User: The target is the Antitoxin Xre/MbcA/ParS-like toxin-binding domain-containing protein from Micromonosporaceae.

Target sequence: MTAAILDRAEFLSPVDDQADLCVTALGRQLTAYVAGAGSVEEFESWFAGRARPDRRVAGRLSAAAEVISVFEAANRTTLAAAWLREMDPSGYVPARVLRLSEGDPTTAKALIETAIAWVQEADLS

Starting minibinder: SLSMAERARIGMRFLREYQETGKGTAEEWEQKYREELAKHGPLTPESERAIEEFMTMLAVLIKAQ

Backbone model:
């Protein structure tokens, strides 16, 4: 009985919804990178129902979803992926911060607040 | 004085510079960022928050090195 209840709760897991949101906004490759996967194939195996991503992956994807939401609220949805890559292919600084993070709330908050500040271009000429 | 957006752009530039060079301690980079922000007026609570956010992200990059 307890296992069946837990199975249903896991089926409704927010991390699956966050992964789908990230893939839609960022594409499969950037999402896999942010999550810490070594390949798109590894990333997708975590969500095919045979393996579960660890908590660090969940935290990274949650933070990425919040960053996407920041850009959506600023009516700049298409810039989220570019910002995570920092428009310089060698950079990848925001995405790399997430990839290297522990999925911890402190790092997520720092990145999200930076994105919020960044989208406020009206503060500059 | 600097806007929130300008502070964020400077911080991201410094993170990029660290990533490119791999050199410097967290304290050295904190001082560089503080000095850059201070050129534009007295540091405010908002500036201190920006510095704290910068240091959090930098620590992630340093640990991974």
């Amino acid at each position: 009985m307890t296992a069946a209840i837990l199975d249903r709760a896991e089926f409704l897991s927010p991390v699956d919804d966050q992964a789908d949101l990230c893939v839609t906004a960022l594409g499969r490759q950037l999402t896999a990178y942010v999550a810490g996967a070594g390949s798109v194939e590894e990333f997708e195996s975590w969500f095919a129902g045979r393996a579960r991503p660890d908590r660090r992956v969940a935290g990274r994807l949650s933070a990425a979803a919040e960053v996407i939401s920041v850009f959506e609220a600023a009516n700049r949805t298409t810039l989220a992926a570019a910002w995570l890559r920092e428009m310089d292919p060698s950079g990848y600084v925001p995405a790399r911060v997430l990839r290297l993070s522990e999925g911890d709330p402190t790092t997520a908050k720092a990145l999200i607040e930076t994105a919020i500040a960044w989208v406020q271009e009206a503060d500059l000429s | 004085s600097l806007s929130m957006a300008e502070r964020a752009r400077i911080g991201m530039r410094f993170l990029r510079e660290y990533q490119e060079t791999g050199k410097g301690t967290a304290e050295e980079w904190e001082q560089k960022y503080r000095e850059e922000l201070a050129k534009h007026g007295p540091l405010t609570p908002e500036s201190e928050r920006a510095i704290e956010e910068f240091m959090t992200m930098l620590a992630v990059l340093i640990k991974a090195q």

Advisor: Every structure and binding outcome here is predicted by computation rather than measured.

User: What does the binder mutation E53L do?

Advisor: The modelled interface improves, and this candidate becomes the running best. In the binder's helix 3, Glu53 lies against the target's Ala110 and Glu113, putting negative charges close together. Leucine keeps both contacts and probably relieves that repulsion. Binder Arg49 also gains a salt bridge to Glu113. Less favorably, binder Arg49 and Glu6 approach like charges on target Lys109 and Glu121, respectively, and binder Met4 loosens from target Ala117.

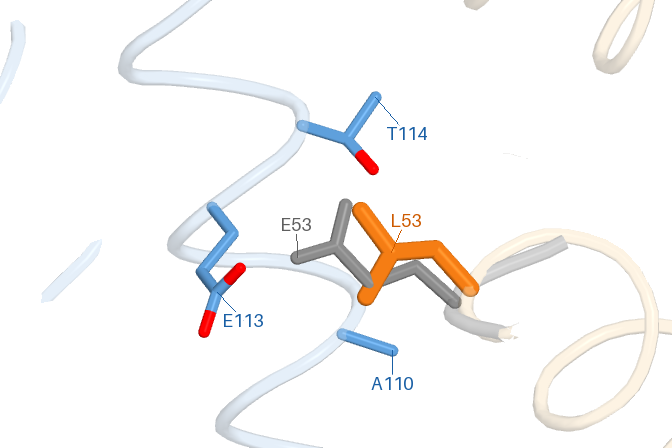
E53L beside target Ala110, Glu113 and Thr114, with the old side chain gray, the new one orange and target residues blue. The close-ups each come from a single predicted structure, whose polar contacts are dashed; some don't hold up in repeat predictions, and the text doesn't count them.

User: What about M12F, in helix 1?

Advisor: Predicted binding is about the same, so the running best stands. Met12 touches target Pro94, while the larger phenylalanine also reaches Trp83, Val93 and Thr114. Binder Leu61 loses contact with target Arg96, which may offset the gain.

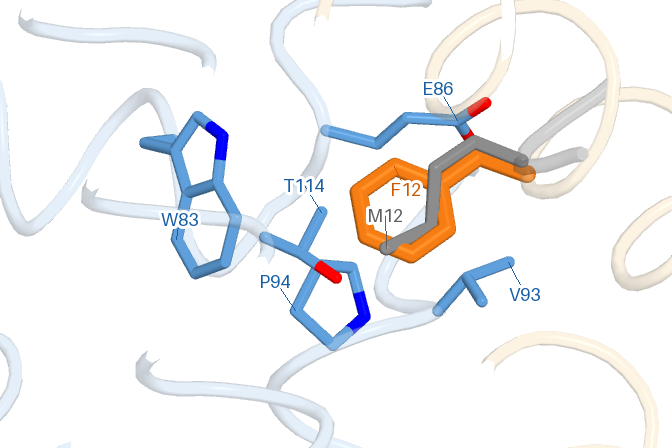
M12F with target Trp83, Glu86, Val93, Pro94 and Thr114.

User: How does A5L+Q19H fare?

Advisor: It is expected to be a much weaker binder. In helix 1, Leu5 keeps alanine's contact with target Glu121 and adds Trp118. His19, like the glutamine it replaces, rests against target Arg96 and hydrogen-bonds to it. These contacts do not explain the decline.

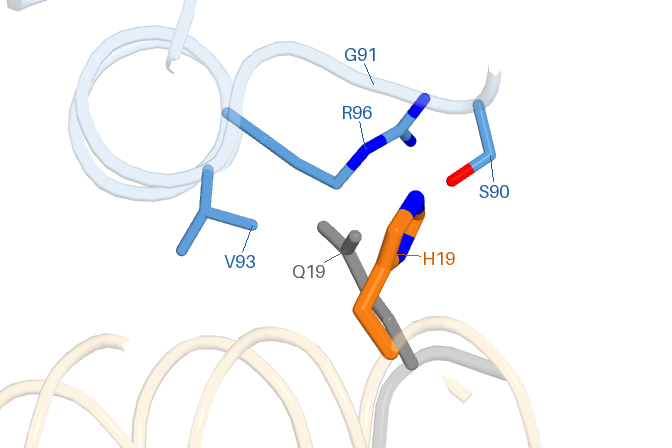
Q19H with target Ser90, Gly91, Val93 and Arg96.

User: And A5R+V60L?

Advisor: The modelled interface deteriorates sharply. In the running best, Ala5 touches target Glu121, and Val60 in helix 3 nestles among target Val97, Leu100, Ser101 and Thr107. This candidate cannot be placed reliably on the target, so its contacts are unknown. Leucine may be too long for valine's niche, but Arg5 could also be responsible.

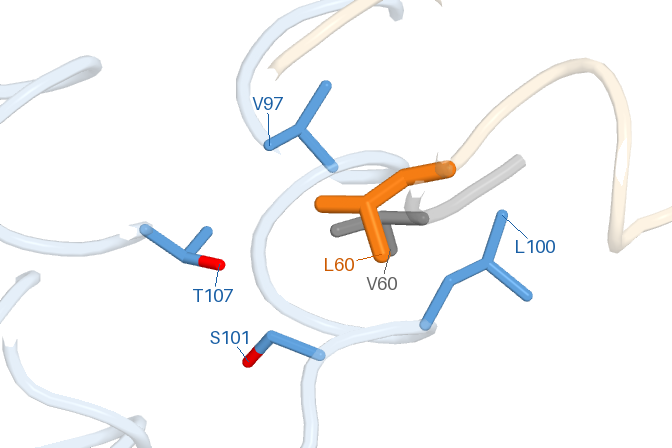
V60L with target Val97, Leu100, Ser101 and Thr107.

User: What happens with Q19I+T56V?

Advisor: This pair is predicted to boost binding and joins E53L in the running best. Ile19 gives up glutamine's hydrogen bond to target Arg96 but still leans on that residue. In helix 3, Val56 retains threonine's contacts with target Thr106 and Ala110 and adds Thr107. Trading a hydroxyl for a methyl plausibly suits this methyl-rich patch, though neither mutation can be credited separately.

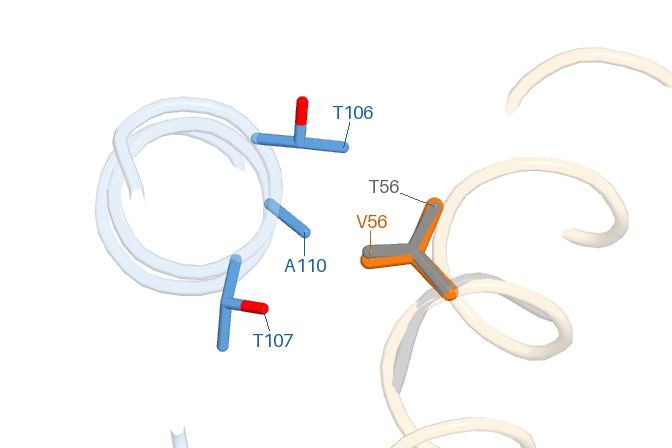
T56V with target Thr106, Thr107 and Ala110.

User: Does L61F change anything?

Advisor: Expected binding hardly moves, and Leu61 stays. From helix 3, leucine touches target Val97, whereas phenylalanine spreads across Val93, Arg96, Val97 and Leu100. Meanwhile, binder Val60 loses its contact with Val97, so the ring may just redistribute the packing.

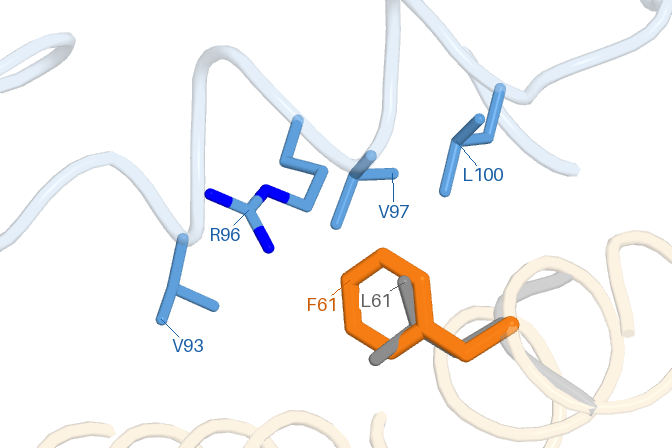
L61F with target Val93, Arg96, Val97 and Leu100.

User: What is the prediction for M4Y+M12P?

Advisor: It is expected to hurt badly. Met4 only grazes target Ala117, and Tyr4 settles against Glu121 instead. Met12 covers target Val93 and Pro94, while Pro12 makes no lasting contact. Proline lacks the backbone amide hydrogen that a helix uses, so it may both remove packing and distort helix 1, although its effect is not isolated.

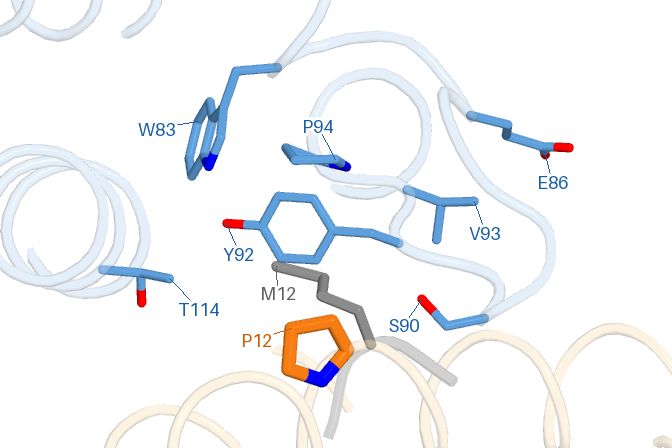
M12P with nearby target residues, including Trp83, Val93, Pro94 and Thr114.

User: How about S3N+L15I?

Advisor: This candidate is predicted to diminish binding. In the binder's opening loop, Asn3 skims target Glu121 just as serine does, and in helix 1, Ile15 keeps leucine's contact with target Val93. Farther away, binder Val60 and Leu61 both lose target Val97. The altered branching at position 15 might shift how the helices sit, but the pair leaves the cause open.

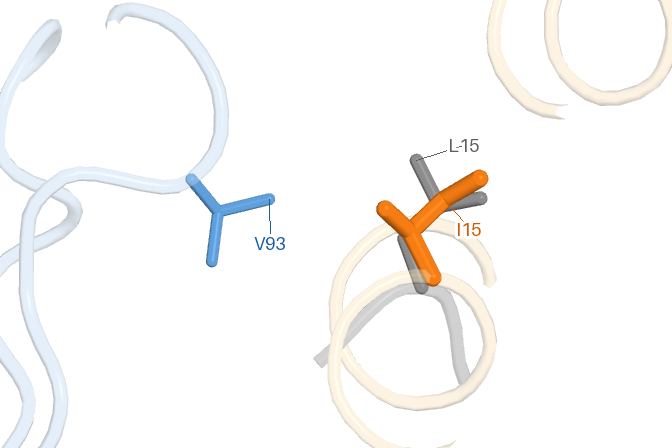
L15I with target Val93.

User: What comes of A5Y+V60K?

Advisor: A weaker binder is expected. Tyr5 adds target Trp118 to alanine's contact with Glu121. Lys60 still meets target Ser101 and Thr107 and forms a salt bridge with Asp104, while binder Arg16 gains one with target Asp88. However, valine's contacts with target Val97 and Leu100 disappear, suggesting that the new charge pairs cannot replace a snug nonpolar fit.

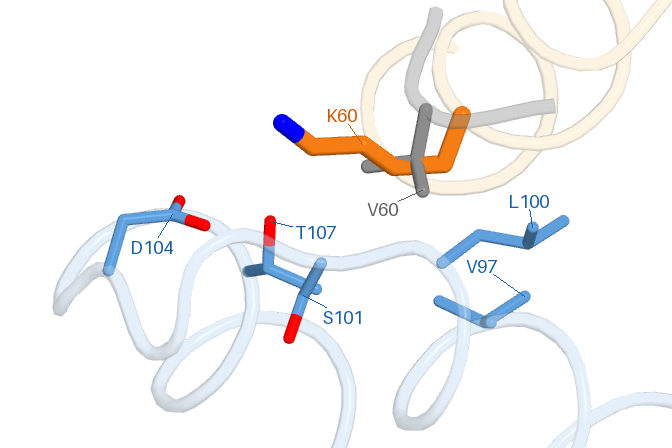
V60K with target Val97, Leu100, Ser101, Asp104 and Thr107.

User: And M12F+R16H?

Advisor: The modelled interface improves, and both mutations enter the running best. Phe12 extends methionine's contacts with target Val93 and Pro94 to Trp83, Glu86 and Thr114. A helical turn away, Arg16 lies against target Pro89 and Ser90 and hydrogen-bonds to their backbone, whereas His16 only brushes Asp88, Ser90, Gly91 and Val93. Since M12F alone is neutral on an earlier design, the gain may come from histidine or from the combination, perhaps because a shorter neighbor lets the ring settle.

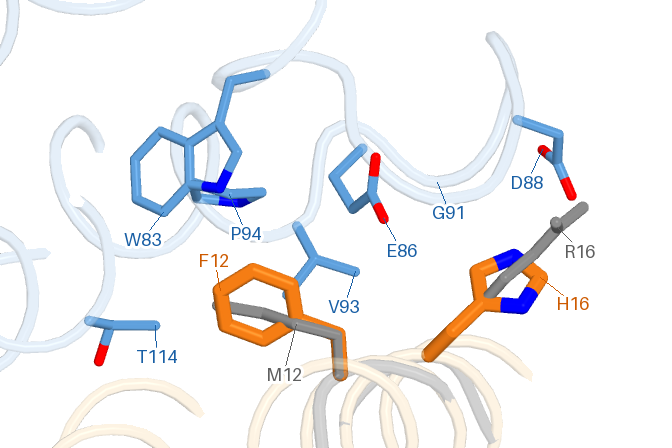
M12F+R16H with target Trp83, Glu86, Asp88, Gly91, Val93, Pro94 and Thr114.

User: Where does F12N+V60P land?

Advisor: It is predicted to diminish binding greatly. Small, polar Asn12 abandons the whole patch under phenylalanine and touches target Tyr92 instead. Of valine's target partners, Pro60 keeps only Leu100, and it may also bend helix 3. Both helices lose packing, so either mutation could account for the drop.

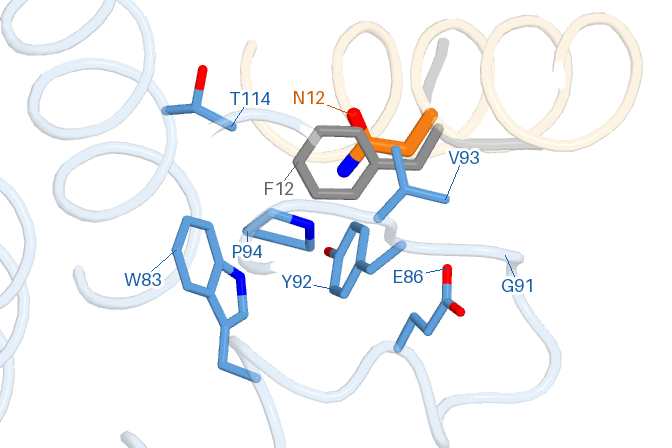
F12N with nearby target residues, including Trp83, Tyr92, Val93 and Pro94.

User: What does R49H+V60Y do?

Advisor: This is expected to be a far weaker binder. No trustworthy bound arrangement emerges, so the new contacts cannot be described. The mutations remove Arg49, the salt-bridge partner of target Glu113, and put a bulky ring where Val60 fits beside target Val97 and Leu100. Lost charge pairing and crowding are both plausible causes.

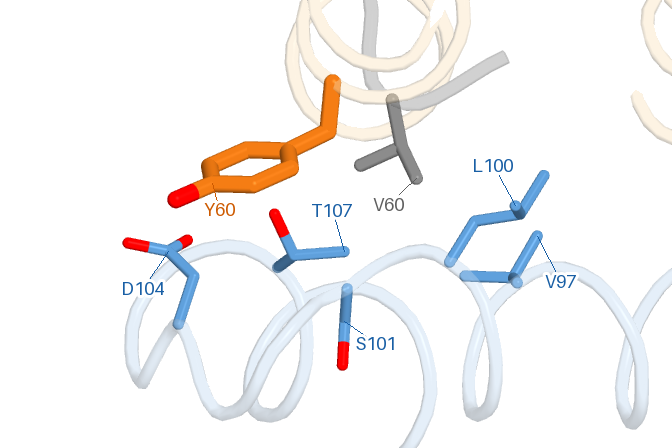
V60Y with target Val97, Leu100, Ser101, Asp104 and Thr107.

User: How does M4I+L15I compare with the running best?

Advisor: The modelled interface deteriorates markedly. Ile4 sits more firmly on target Ala117 than methionine does and makes a backbone hydrogen bond with Glu121. Position 15 leaves target Val93 for Tyr92, also with a backbone hydrogen bond, and binder Phe12 loses target Glu86. Helix 1 may be sitting differently. Both candidates containing L15I decline, which casts suspicion on that mutation without isolating it.

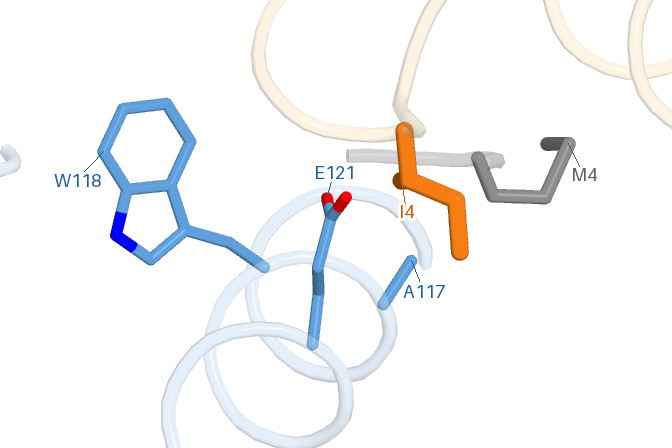
M4I with target Ala117, Trp118 and Glu121.

User: What about F12M+R13L?

Advisor: Predicted binding is essentially unchanged, and the running best is kept. Met12 retains only target Pro94 from phenylalanine's patch, and Leu13 loses arginine's contact with target Met87. The contacts do not explain why this costs so little, but the result cautions against crediting Phe12 alone for the earlier gain.

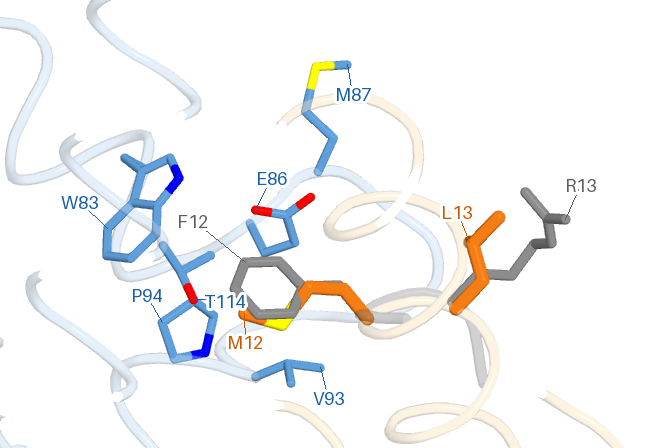
F12M+R13L with target Trp83, Glu86, Met87, Val93, Pro94 and Thr114.

User: And R9N+V60Q?

Advisor: The pair is expected to hurt severely. In helix 1, Arg9 has only glancing contact with target Glu86, Met87 and Trp118, while Asn9 hydrogen-bonds to Trp118, and binder residues 3 to 5 gain contacts with target Glu121. Gln60 keeps target Ser101 and Thr107 but, like lysine, loses Val97 and Leu100. That loss may outweigh the added hydrogen bonds.

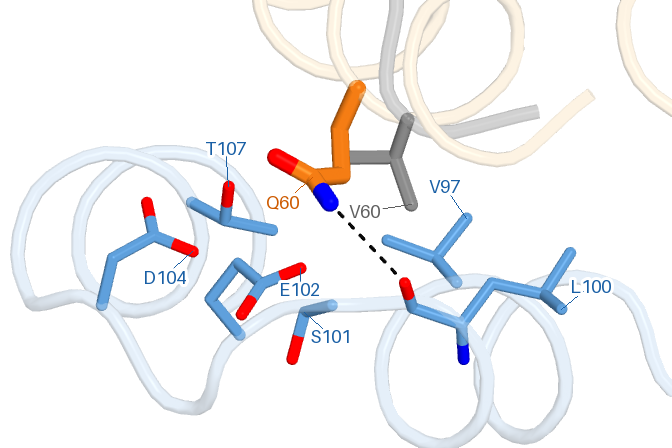
V60Q with target Val97, Leu100, Ser101, Glu102, Asp104 and Thr107.

User: What is the effect of R49E?

Advisor: It is predicted to diminish binding steeply. Arg49, in helix 3, forms a salt bridge with target Glu113 despite lying near the positive Lys109. Glutamate replaces that bridge with a close approach of negative charges. As this is the only mutation, position 49 clearly matters to the prediction, most likely because attraction turns into repulsion.

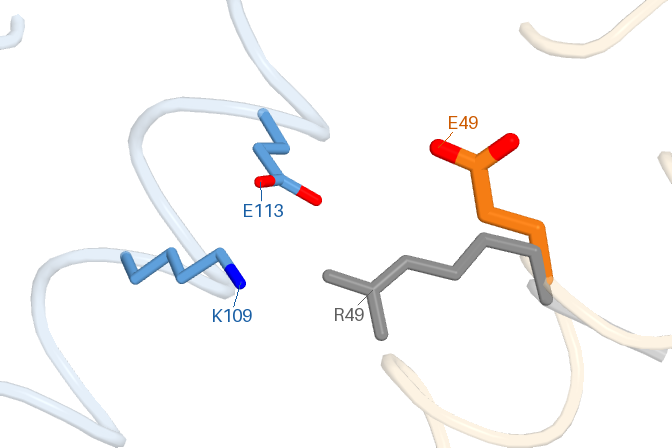
R49E with target Lys109 and Glu113.

User: How does R9Q+R49N turn out?

Advisor: The modelled interface deteriorates. Gln9 loses even arginine's light contacts, and Asn49 scarcely reaches target Glu113, with no salt bridge. Binder His16 gains a hydrogen bond to the backbone of target Ser90. The decline is smaller than with R49E, consistent with a neutral residue costing less than a reversed charge, though Gln9 may contribute.

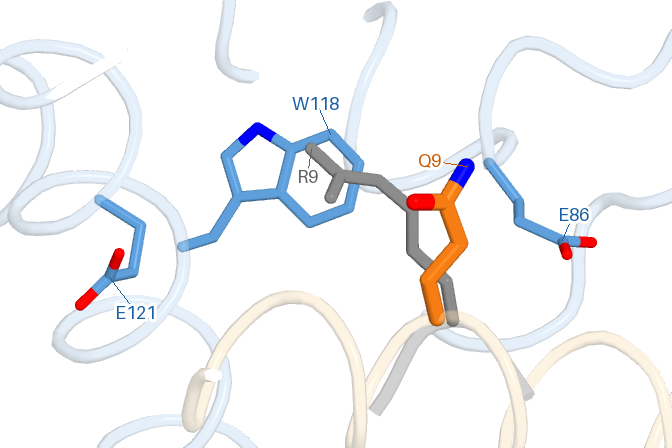
R9Q with target Glu86, Trp118 and Glu121.

User: What does S3Q do?

Advisor: It is expected to hurt. In the running best, Ser3 hydrogen-bonds to target Glu121 from the opening loop, while the longer glutamine only grazes it. Binder Met4 and His16 gain contacts with target Ala117 and Val93, respectively, but these apparently do not make up for the lost bond.

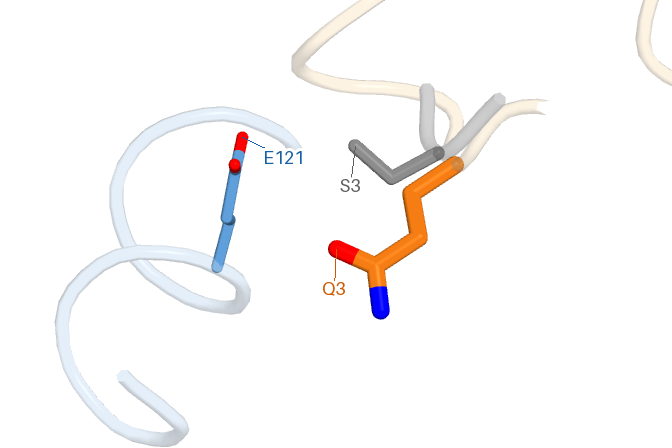
S3Q with target Glu121.

User: Which design is best overall?

Advisor: The candidate carrying M12F+R16H+Q19I+E53L+T56V. It is expected to be a much stronger binder than the starting design, and its interface is predicted with confidence.

Final sequence: SLSMAERARIGFRFLHEYIETGKGTAEEWEQKYREELAKHGPLTPESERAIELFMVMLAVLIKAQ

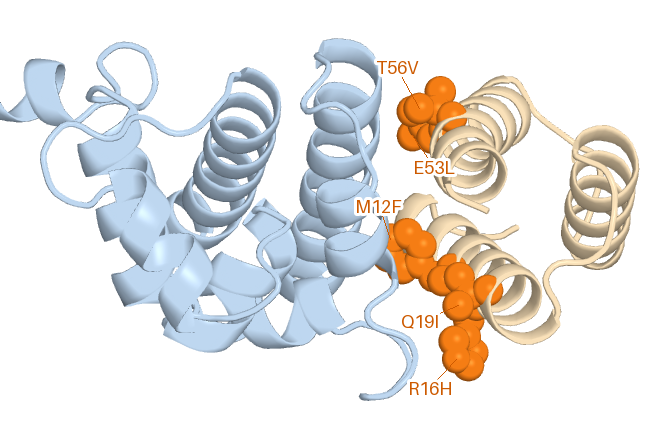
The final complex, with the target pale blue, the binder pale orange and side chains that differ from the start as orange spheres.

User: What does this target want from a binder?

Advisor: The predictions favor a nonpolar face on helix 3, with Leu53 and Val56 over target Ala110, Met57 and Leu61 on target Val97, and Ala64 on target Leu100. Compact valine appears to suit binder position 60: candidates with leucine, lysine, proline, tyrosine or glutamine there all decline, although each carries a second mutation. Positive charges flank this face, with binder Arg49 pairing with target Glu113 and binder Lys63 with target Glu102.

On helix 1, they favor a sizeable nonpolar residue at position 12, phenylalanine or methionine, against target Pro94, along with Leu15 on target Val93. His16 and Ile19, the latter against target Arg96, are each supported only as part of a pair. In the opening loop, short Ser3 supplies a hydrogen bond to target Glu121.

The predictions argue against acidic residues facing target Glu113 and, less directly, against proline in either contacting helix or isoleucine at binder position 15. Extra contacts alone are a poor guide, especially when they come at the expense of packing around target Val97 and Leu100.